# Side-chain replacements in an antibody Fv modelled against a cysteine methyltransferase

The target was a cysteine methyltransferase from the Terrabacteria group, possibly a single domain of it.

Target (residues written without a prefix): MAEIIDRIRDIPVGSVQTYGDIDPAAPRLVGRVLATTHEGLPWHRVIRANGTIPKGQRQRELLLEEGVPMRGDRVDLDRARA

Starting Fv (heavy chain H: and light chain L:, each numbered sequentially): VH: EVQLQQSGPELVQPGASVKISCKTSGYTFTIYPMHWVKQSHGKSLEWIGGIAPAISQASYKQSFKDKATLTVDKSSSTAYMELNSLTSEDSAVYYCATIGLAYWGQGTLVTVSA VL: DILLTQSPAILSVSPGERVSFSCRASQSIGTMLHWFQQRINGSPRLLIEYATNLMSGIPSRFSGSGSGTDFTLTINSVESEDIADYYCQQANQLPKTFGSGTKLEIK

The predicted pose of the binder on its target:
Amino acid sequence: MAEIIDRIRDIPVGSVQTYGDIDPAAPRLVGRVLATTHEGLPWHRVIRANGTIPKGQRQRELLLEEGVPMRGDRVDLDRARA
Amino acid sequence: EVQLQQSGPELVQPGASVKISCKTSGYTFTIYPMHWVKQSHGKSLEWIGGIAPAISQASYKQSFKDKATLTVDKSSSTAYMELNSLTSEDSAVYYCATIGLAYWGQGTLVTVSA
Amino acid sequence: DILLTQSPAILSVSPGERVSFSCRASQSIGTMLHWFQQRINGSPRLLIEYATNLMSGIPSRFSGSGSGTDFTLTINSVESEDIADYYCQQANQLPKTFGSGTKLEIK
């Protein structure tokens, strides 16, 4: 829990990580941490392994504001992965 | 609650500079970019630029690159915009806004006297 | 840059009437469009995000529709407190851009 929170908090502006990047053994636990923590985490920097954006339009807008490289509607993981 | 409190109105002479502050509270300052928006009297809203506070990285609309400088002070959760070489065309209300444009400051009136 | 064209510039209606505001984008922006209200001497207030999503605390008489290039803000039954300027704003790409606004007047 605290390790997952710290890893999310430490994702740099303009970069992303996948759920599996944060916790390879338990990617679904990362999703639960994001859903249940009250801390203001940079949740928008966490995306799916295929580059799709789980939280839709709000997440996409926030990523665009940070200059995250995009490939269509997906994040360009080769360029954006922290 | 999210609050953005801007510095007070400015009356300045042409050629001067002005620095507007935007003090924030009620959210984690370093997570979301701060945006600045210009509204001239009788005109629409115009995005000036935004700054990512964690690394002090700013991006600007091209027309504002030589006019505006965005900075932050992370220790006080305060964003700043400096406007240089002021002319009458710079007279406007300037807003800070964050979390996209969901939360806005009250605006800062800048008047450049001839 | 994505141009947003709002029409008409001024809407003049009687209390209780239905009114619609138009916003057209110069290229498709999907549903990445927001609507703002600005009363005299006030800051912009976000009414509707992502074309259709009514913000918390905004009266249910406000609604939004559209996708792609054509977007509409509707007030089902105008009240005197709705006197304001209304702006659309696209969030599909930087720079962020706004329409020129529509002023709502009450007869």
């Amino acid at each position: 829990m605290a390790e997952i929170i710290d890893r999310i908090r430490d994702i740099p502006v303009g970069s992303v990580q996948t759920y599996g990047d944060i916790d390879p053994a338990a990617p679904r636990l990362v999703g639960r941490v994001l859903a249940t923590t009250h801390e203001g985490l940079p949740w928008h920097r966490v995306i799916r392994a295929n580059g799709t954006i789980p939280k839709g339009q709000r997440q996409r807008e926030l990523l665009l504001e940070e200059g995250v490289p995009m490939r269509g509607d997906r994040v360009d993981l080769d360029r954006a992965r922290a | 609650e999210v609050q953005l409190q801007q510095s007070g109105p400015e009356l300045v002479q042409p050629g001067a500079s002005v620095k507007i502050s935007c003090k924030t509270s009620g959210y984690t300052f370093t997570i979301y970019p701060m945006h600045w928006v210009k509204q001239s009297h009788g005109k629409s809203l115009e995005w000036i630029g935004g700054i990512a506070p964690a690394i002090s990285q700013a991006s600007y609309k091209q027309s504002f690159k030589d006019k505006a400088t965005l900075t932050v002070d992370k220790s006080s959760s305060t964003a700043y915009m400096e406007l240089n070489s002021l002319t009458s065309e710079d007279s406007a209300v300037y807003y800070c806004a964050t979390i996209g444009l969901a939360y806005w400051g009250q605006g800062t009136l800048v008047t450049v006297s001839a | 840059d994505i141009l947003l064209t709002q029409s008409p510039a001024i809407l003049s209606v009687s209390p209780g009437e239905r009114v619609s505001f138009s916003c057209r984008a110069s290229q498709s922006i999907g549903t990445m469009l927001h609507w703002f209200q600005q009363r005299i001497n006030g800051s912009p207030r976000l009414l509707i995000e992502y074309a259709t999503n009514l913000m918390s605390g905004i009266p249910s008489r406000f609604s939004g529709s559209g996708s792609g290039t054509d977007f509409t803000l509707t007030i089902n039954s105008v009240e005197s407190e709705d006197i304001a300027d209304y702006y659309c704003q696209q969030a599909n790409q930087l720079p962020k851009t706004f329409g020129s606004g529509t002023k709502l007047e009450i007869k």

All structures and binding outcomes described here are computational predictions, not experimental measurements.

## Step 1: H:T28K

The calculation was indifferent to H:T28K in CDR-H1. H:Thr28 only grazed the target's loop residue Gly40, and the longer, positively charged lysine did no more. The starting sequence remained the working design.

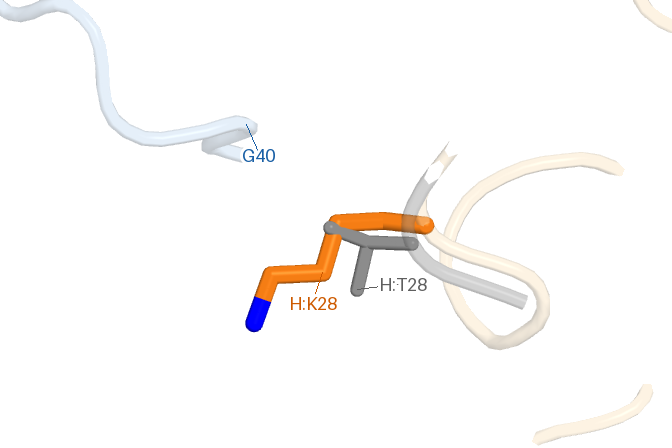
H:T28K beside Gly40, with the old side chain in gray, the new one in orange and the target in blue. The close-ups each come from a single predicted structure, whose polar contacts are dashed; the discussion ignores those that don't recur across predictions.

## Step 2: H:I31H

H:I31H, also in CDR-H1, was predicted to impair binding. H:Ile31 lay against the loop of Gly40, Leu41 and Pro42, and its backbone hydrogen-bonded to Arg45. Histidine formed a hydrogen bond to the Gly40 backbone but lost the contacts with Pro42 and Arg45. A polar ring may suit this largely nonpolar loop less well than a branched aliphatic group. Isoleucine was retained.

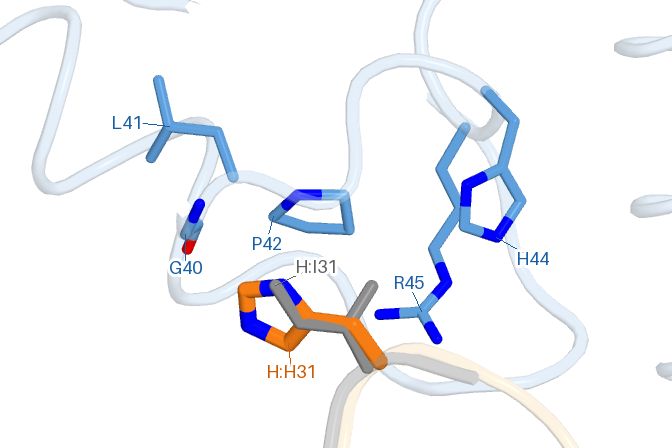
H:I31H with Gly40, Leu41, Pro42, His44 and Arg45.

## Step 3: H:G100S

The predicted effect of H:G100S in CDR-H3 was positive. Lacking a side chain, H:Gly100 hardly reached the helical residues Glu61, Leu62 and Glu65. Serine rested against Glu61 and hydrogen-bonded to Glu65, while the neighboring H:Ile99 gained a backbone hydrogen bond to Arg58. A small hydroxyl is a reasonable partner for a carboxylate, although the contacts alone did not establish the cause of the gain. The replacement entered the working design.

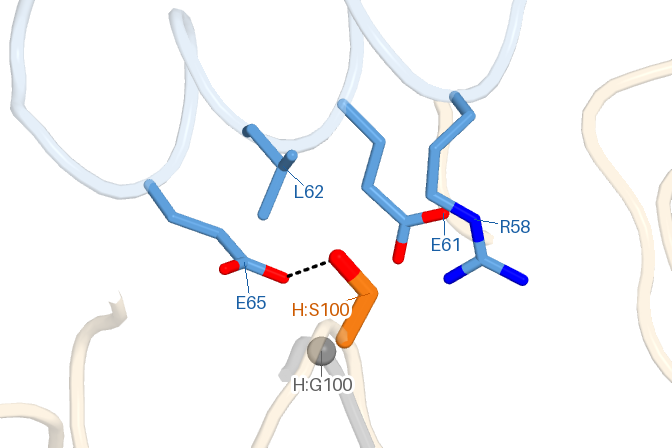
H:G100S with Arg58, Glu61, Leu62 and Glu65.

## Step 4: H:P33F

H:P33F in CDR-H1 was predicted to boost binding. H:Pro33 had made only marginal contact with Glu65 and Glu66, whereas phenylalanine packed against both. Glutamate has nonpolar methylene groups beneath its charged tip, and the larger ring probably covered surface that proline could not reach. H:Phe33 was carried forward together with H:Ser100.

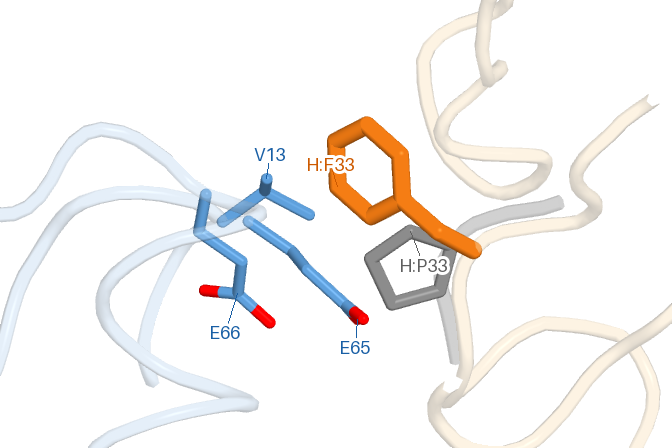
H:P33F with Val13, Glu65 and Glu66.

## Step 5: H:S100R

H:S100R was computed to be roughly neutral. Arginine gave up the serine's hydrogen bond to Glu65 and extended along Arg58, Glu61 and Leu62, bringing its positive charge near that of Arg58. The broader packing may have been offset by repulsion. The working design kept serine.

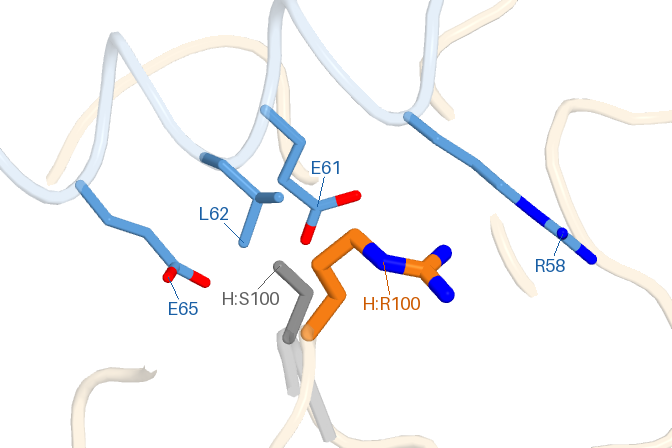
H:S100R with Arg58, Glu61, Leu62 and Glu65.

## Step 6: L:Y50F

Predicted binding was essentially unchanged by L:Y50F in CDR-L2. L:Tyr50 packed against Gln57 and Arg58 and hydrogen-bonded to Glu61 and the Gln57 backbone. Phenylalanine, which lacks the hydroxyl, preserved the packing without the hydrogen bonds, suggesting that they added little net benefit. Tyrosine stayed in place.

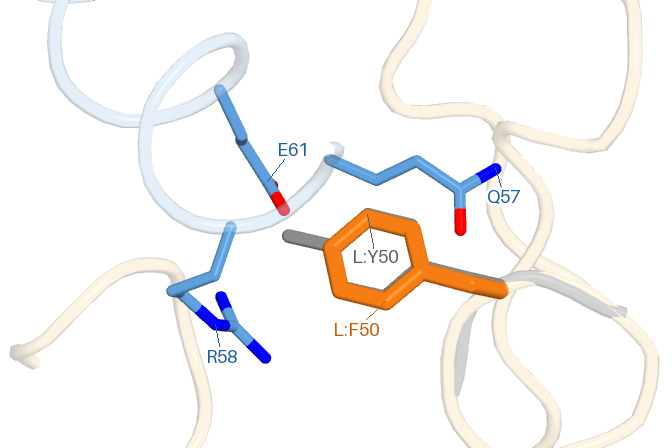
L:Y50F with Gln57, Arg58 and Glu61.

## Step 7: L:Y50L

L:Y50L was neither favored nor disfavored by the calculation. Leucine still lay against Gln57 and Arg58 but made none of the tyrosine's hydrogen bonds. Nearby, L:His34 gained packing against Glu61, and L:Thr31 lost its hydrogen bond to Gln57. Taken with step 6, this implied that nonpolar bulk was sufficient here, with or without a ring. The replacement was not adopted.

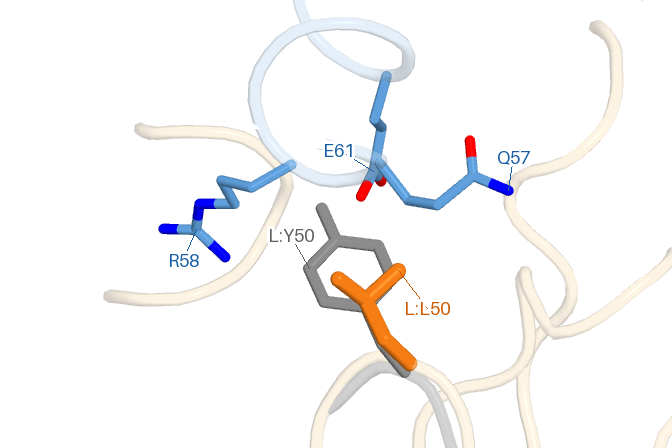
L:Y50L with Gln57, Arg58 and Glu61.

## Step 8: H:S100G

Restoring glycine through H:S100G had no clear predicted effect. The serine's packing against Glu61 and its hydrogen bond to Glu65 disappeared, leaving only faint contact with the helix. The contacts did not explain why serine was favored in step 3 yet dispensable now. H:Phe33, added in the meantime, also touched Glu65 and may have made it less important. Serine was retained, though its contribution was uncertain.

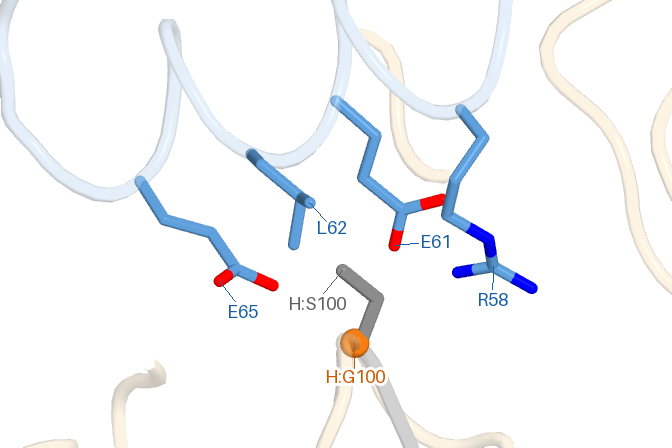
H:S100G with Arg58, Glu61, Leu62 and Glu65.

## Step 9: H:T28S

With H:T28S, the prediction stayed about level. Serine formed a hydrogen bond to the backbone of Gly40, which threonine had merely brushed. At the edge of an interface, such a bond may simply take the place of one to water. The working design was unchanged.

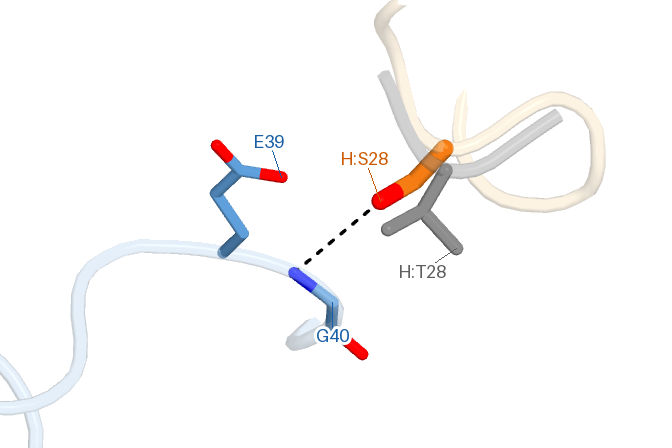
H:T28S with Glu39 and Gly40.

## Step 10: H:I31F

H:I31F was strongly disfavored by the calculation. Phenylalanine touched Gly40, Leu41 and Pro42, just as isoleucine did in the working design, and the only contact lost was between L:Met32 and Glu61. These differences hardly accounted for so large a penalty. As with histidine, a flat ring may have fitted the loop poorly, perhaps shifting the Fv enough to affect the light chain. H:Ile31 was kept.

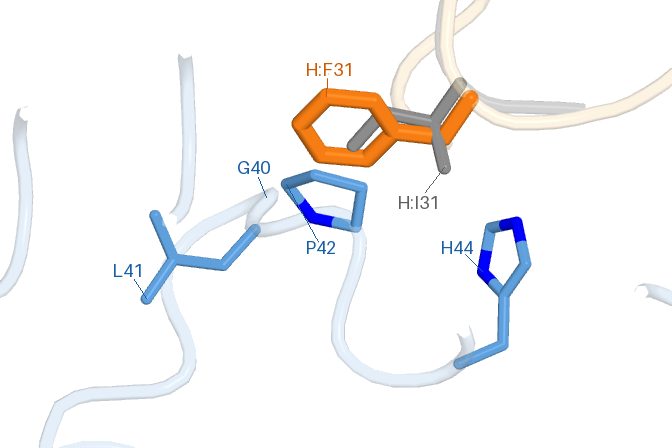
H:I31F with Gly40, Leu41, Pro42 and His44.

## Step 11: H:T28M

The predicted effect of H:T28M was negligible. The flexible, nonpolar methionine turned the threonine's glancing contact with Gly40 into real packing. Since charged, small polar and nonpolar replacements had all performed like threonine, this position appeared to be peripheral. Threonine remained.

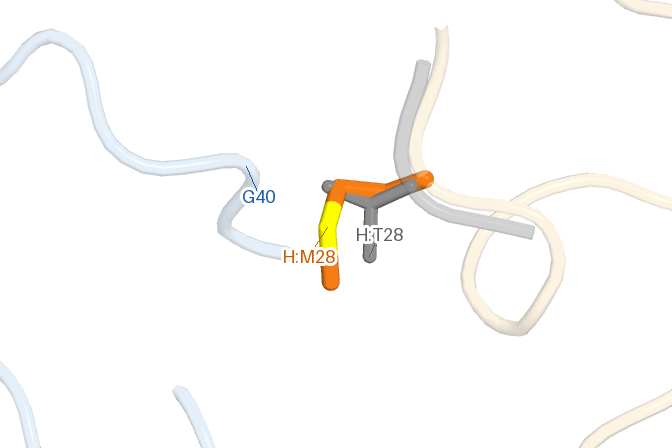
H:T28M with Gly40.

## Step 12: L:A91P

L:A91P in CDR-L3 was predicted neither to improve nor to impair binding. Alanine and proline both packed against Glu61. The loop apparently tolerated proline's constrained backbone, but the extra carbons found no new partner. The working design kept alanine.

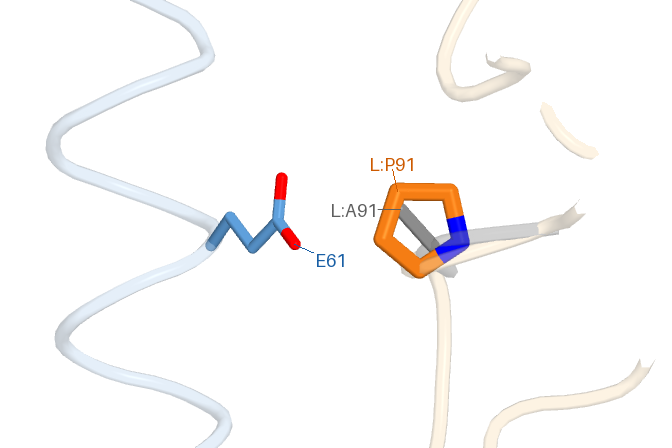
L:A91P with Glu61.

## Step 13: H:I31V

The calculation treated H:I31V as about equivalent to the working design. Valine, one carbon smaller than isoleucine, held on to Gly40 and Leu41 but no longer packed against Pro42. That contact therefore seemed dispensable, and the variants at this position together pointed to a preference for a branched aliphatic shape over a ring. Valine was not carried forward.

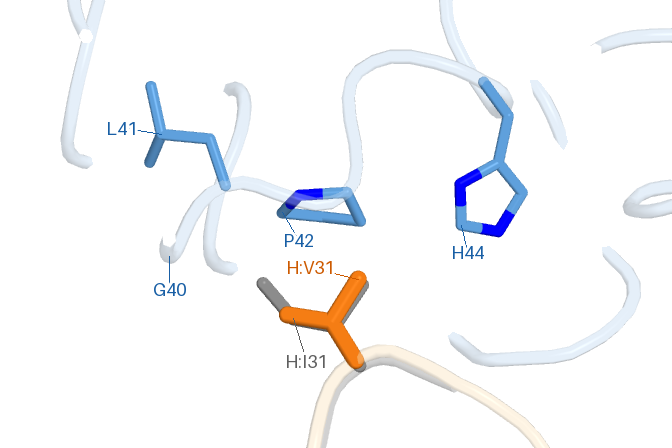
H:I31V with Gly40, Leu41, Pro42 and His44.

## Step 14: H:A52R

H:A52R in CDR-H2 was computed to be unfavorable. In the working design, H:Ala52 only skimmed the loop residue Val13. Arginine packed against Val13 and Glu66 and hydrogen-bonded to the backbones of Glu65 and Glu66, but H:Phe33 lost its packing against Glu66. The long side chain may have crowded the phenylalanine, and it formed no salt bridge in return. Alanine was retained.

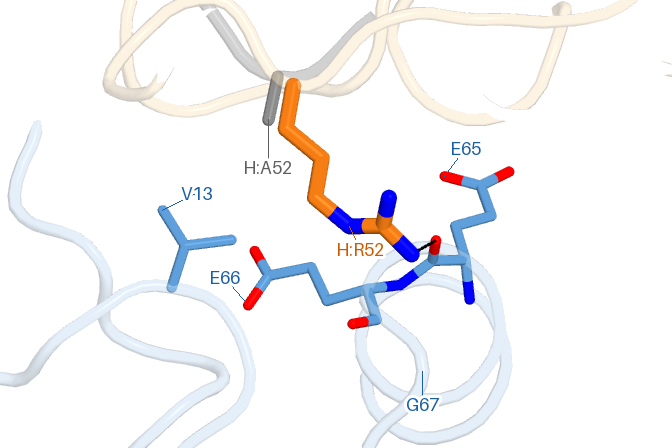
H:A52R with Val13, Glu65, Glu66 and Gly67.

## Step 15: H:H35Y

H:H35Y in CDR-H1 was predicted to diminish binding. Like histidine, tyrosine packed against Glu65 and hydrogen-bonded to it. Elsewhere, L:Leu94 gained contact with Leu64, while H:Tyr32 lost its hydrogen bond to Trp43. Accommodating the longer side chain may have displaced the surrounding interface. H:His35 stayed in the working design.

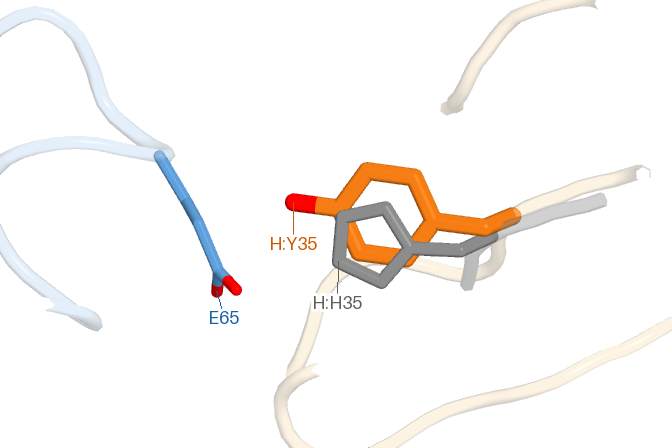
H:H35Y with Glu65.

## Step 16: L:K96Q

The predicted effect of L:K96Q in CDR-L3 was strongly negative. L:Lys96 formed salt bridges with Glu61 and Glu65, which lie a helical turn apart, and also packed against Glu65. The shorter, uncharged glutamine lost the salt bridges and scarcely reached Glu65. New packing between L:Tyr50 and Glu61 did not compensate. The acidic pair most likely needed the lysine's positive charge, and the replacement was discarded.

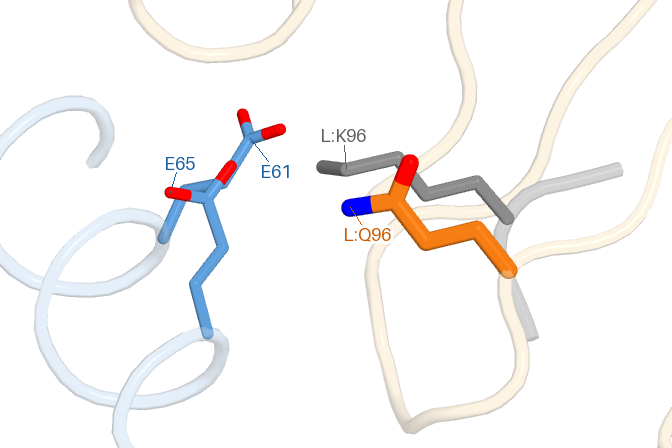
L:K96Q with Glu61 and Glu65.

## The resulting design

The best design overall carried H:G100S+H:P33F. It was predicted to bind far better than the starting Fv, with moderate confidence in the modelled interface.

Final sequence: VH: EVQLQQSGPELVQPGASVKISCKTSGYTFTIYFMHWVKQSHGKSLEWIGGIAPAISQASYKQSFKDKATLTVDKSSSTAYMELNSLTSEDSAVYYCATISLAYWGQGTLVTVSA VL: DILLTQSPAILSVSPGERVSFSCRASQSIGTMLHWFQQRINGSPRLLIEYATNLMSGIPSRFSGSGSGTDFTLTINSVESEDIADYYCQQANQLPKTFGSGTKLEIK

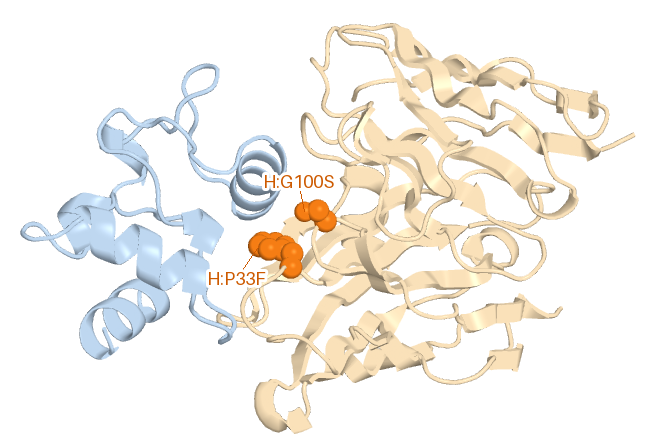
The final complex, with the target in pale blue, the binder in pale orange and the side chains that differ from the start as orange spheres.

## What the predictions favored for this target

The modelled interface centered on the helical surface from Gln57 to Glu66, especially Glu61 and Glu65. The predictions favored a positively charged lysine at L:96 bridging these glutamates, histidine at H:35 bonding to Glu65, and phenylalanine at H:33 covering Glu65 and Glu66. Serine at H:100 helped when introduced, but glycine and arginine did about as well once H:Phe33 was present. On the loop from Gly40 to Pro42, the calculation preferred a branched aliphatic residue, isoleucine or valine, at H:31.

Tyrosine, phenylalanine and leucine all served at L:50 against Gln57 and Arg58. L:91 accepted alanine or proline, and H:28 tolerated every replacement tried. Other contacts, including H:Tyr32 with Trp43, H:Ile55 with Val13, L:Asn92 with Arg60 and the salt bridge from framework residue L:Glu49 to Arg58, were present in the final model but were never probed by replacement.

The predictions argued most strongly against removing the charge at L:96 or placing phenylalanine at H:31. They also disfavored histidine at H:31, arginine at H:52 and tyrosine at H:35. Added bulk was favored where it reached underused target surface, and disfavored where it appeared to disturb neighboring contacts.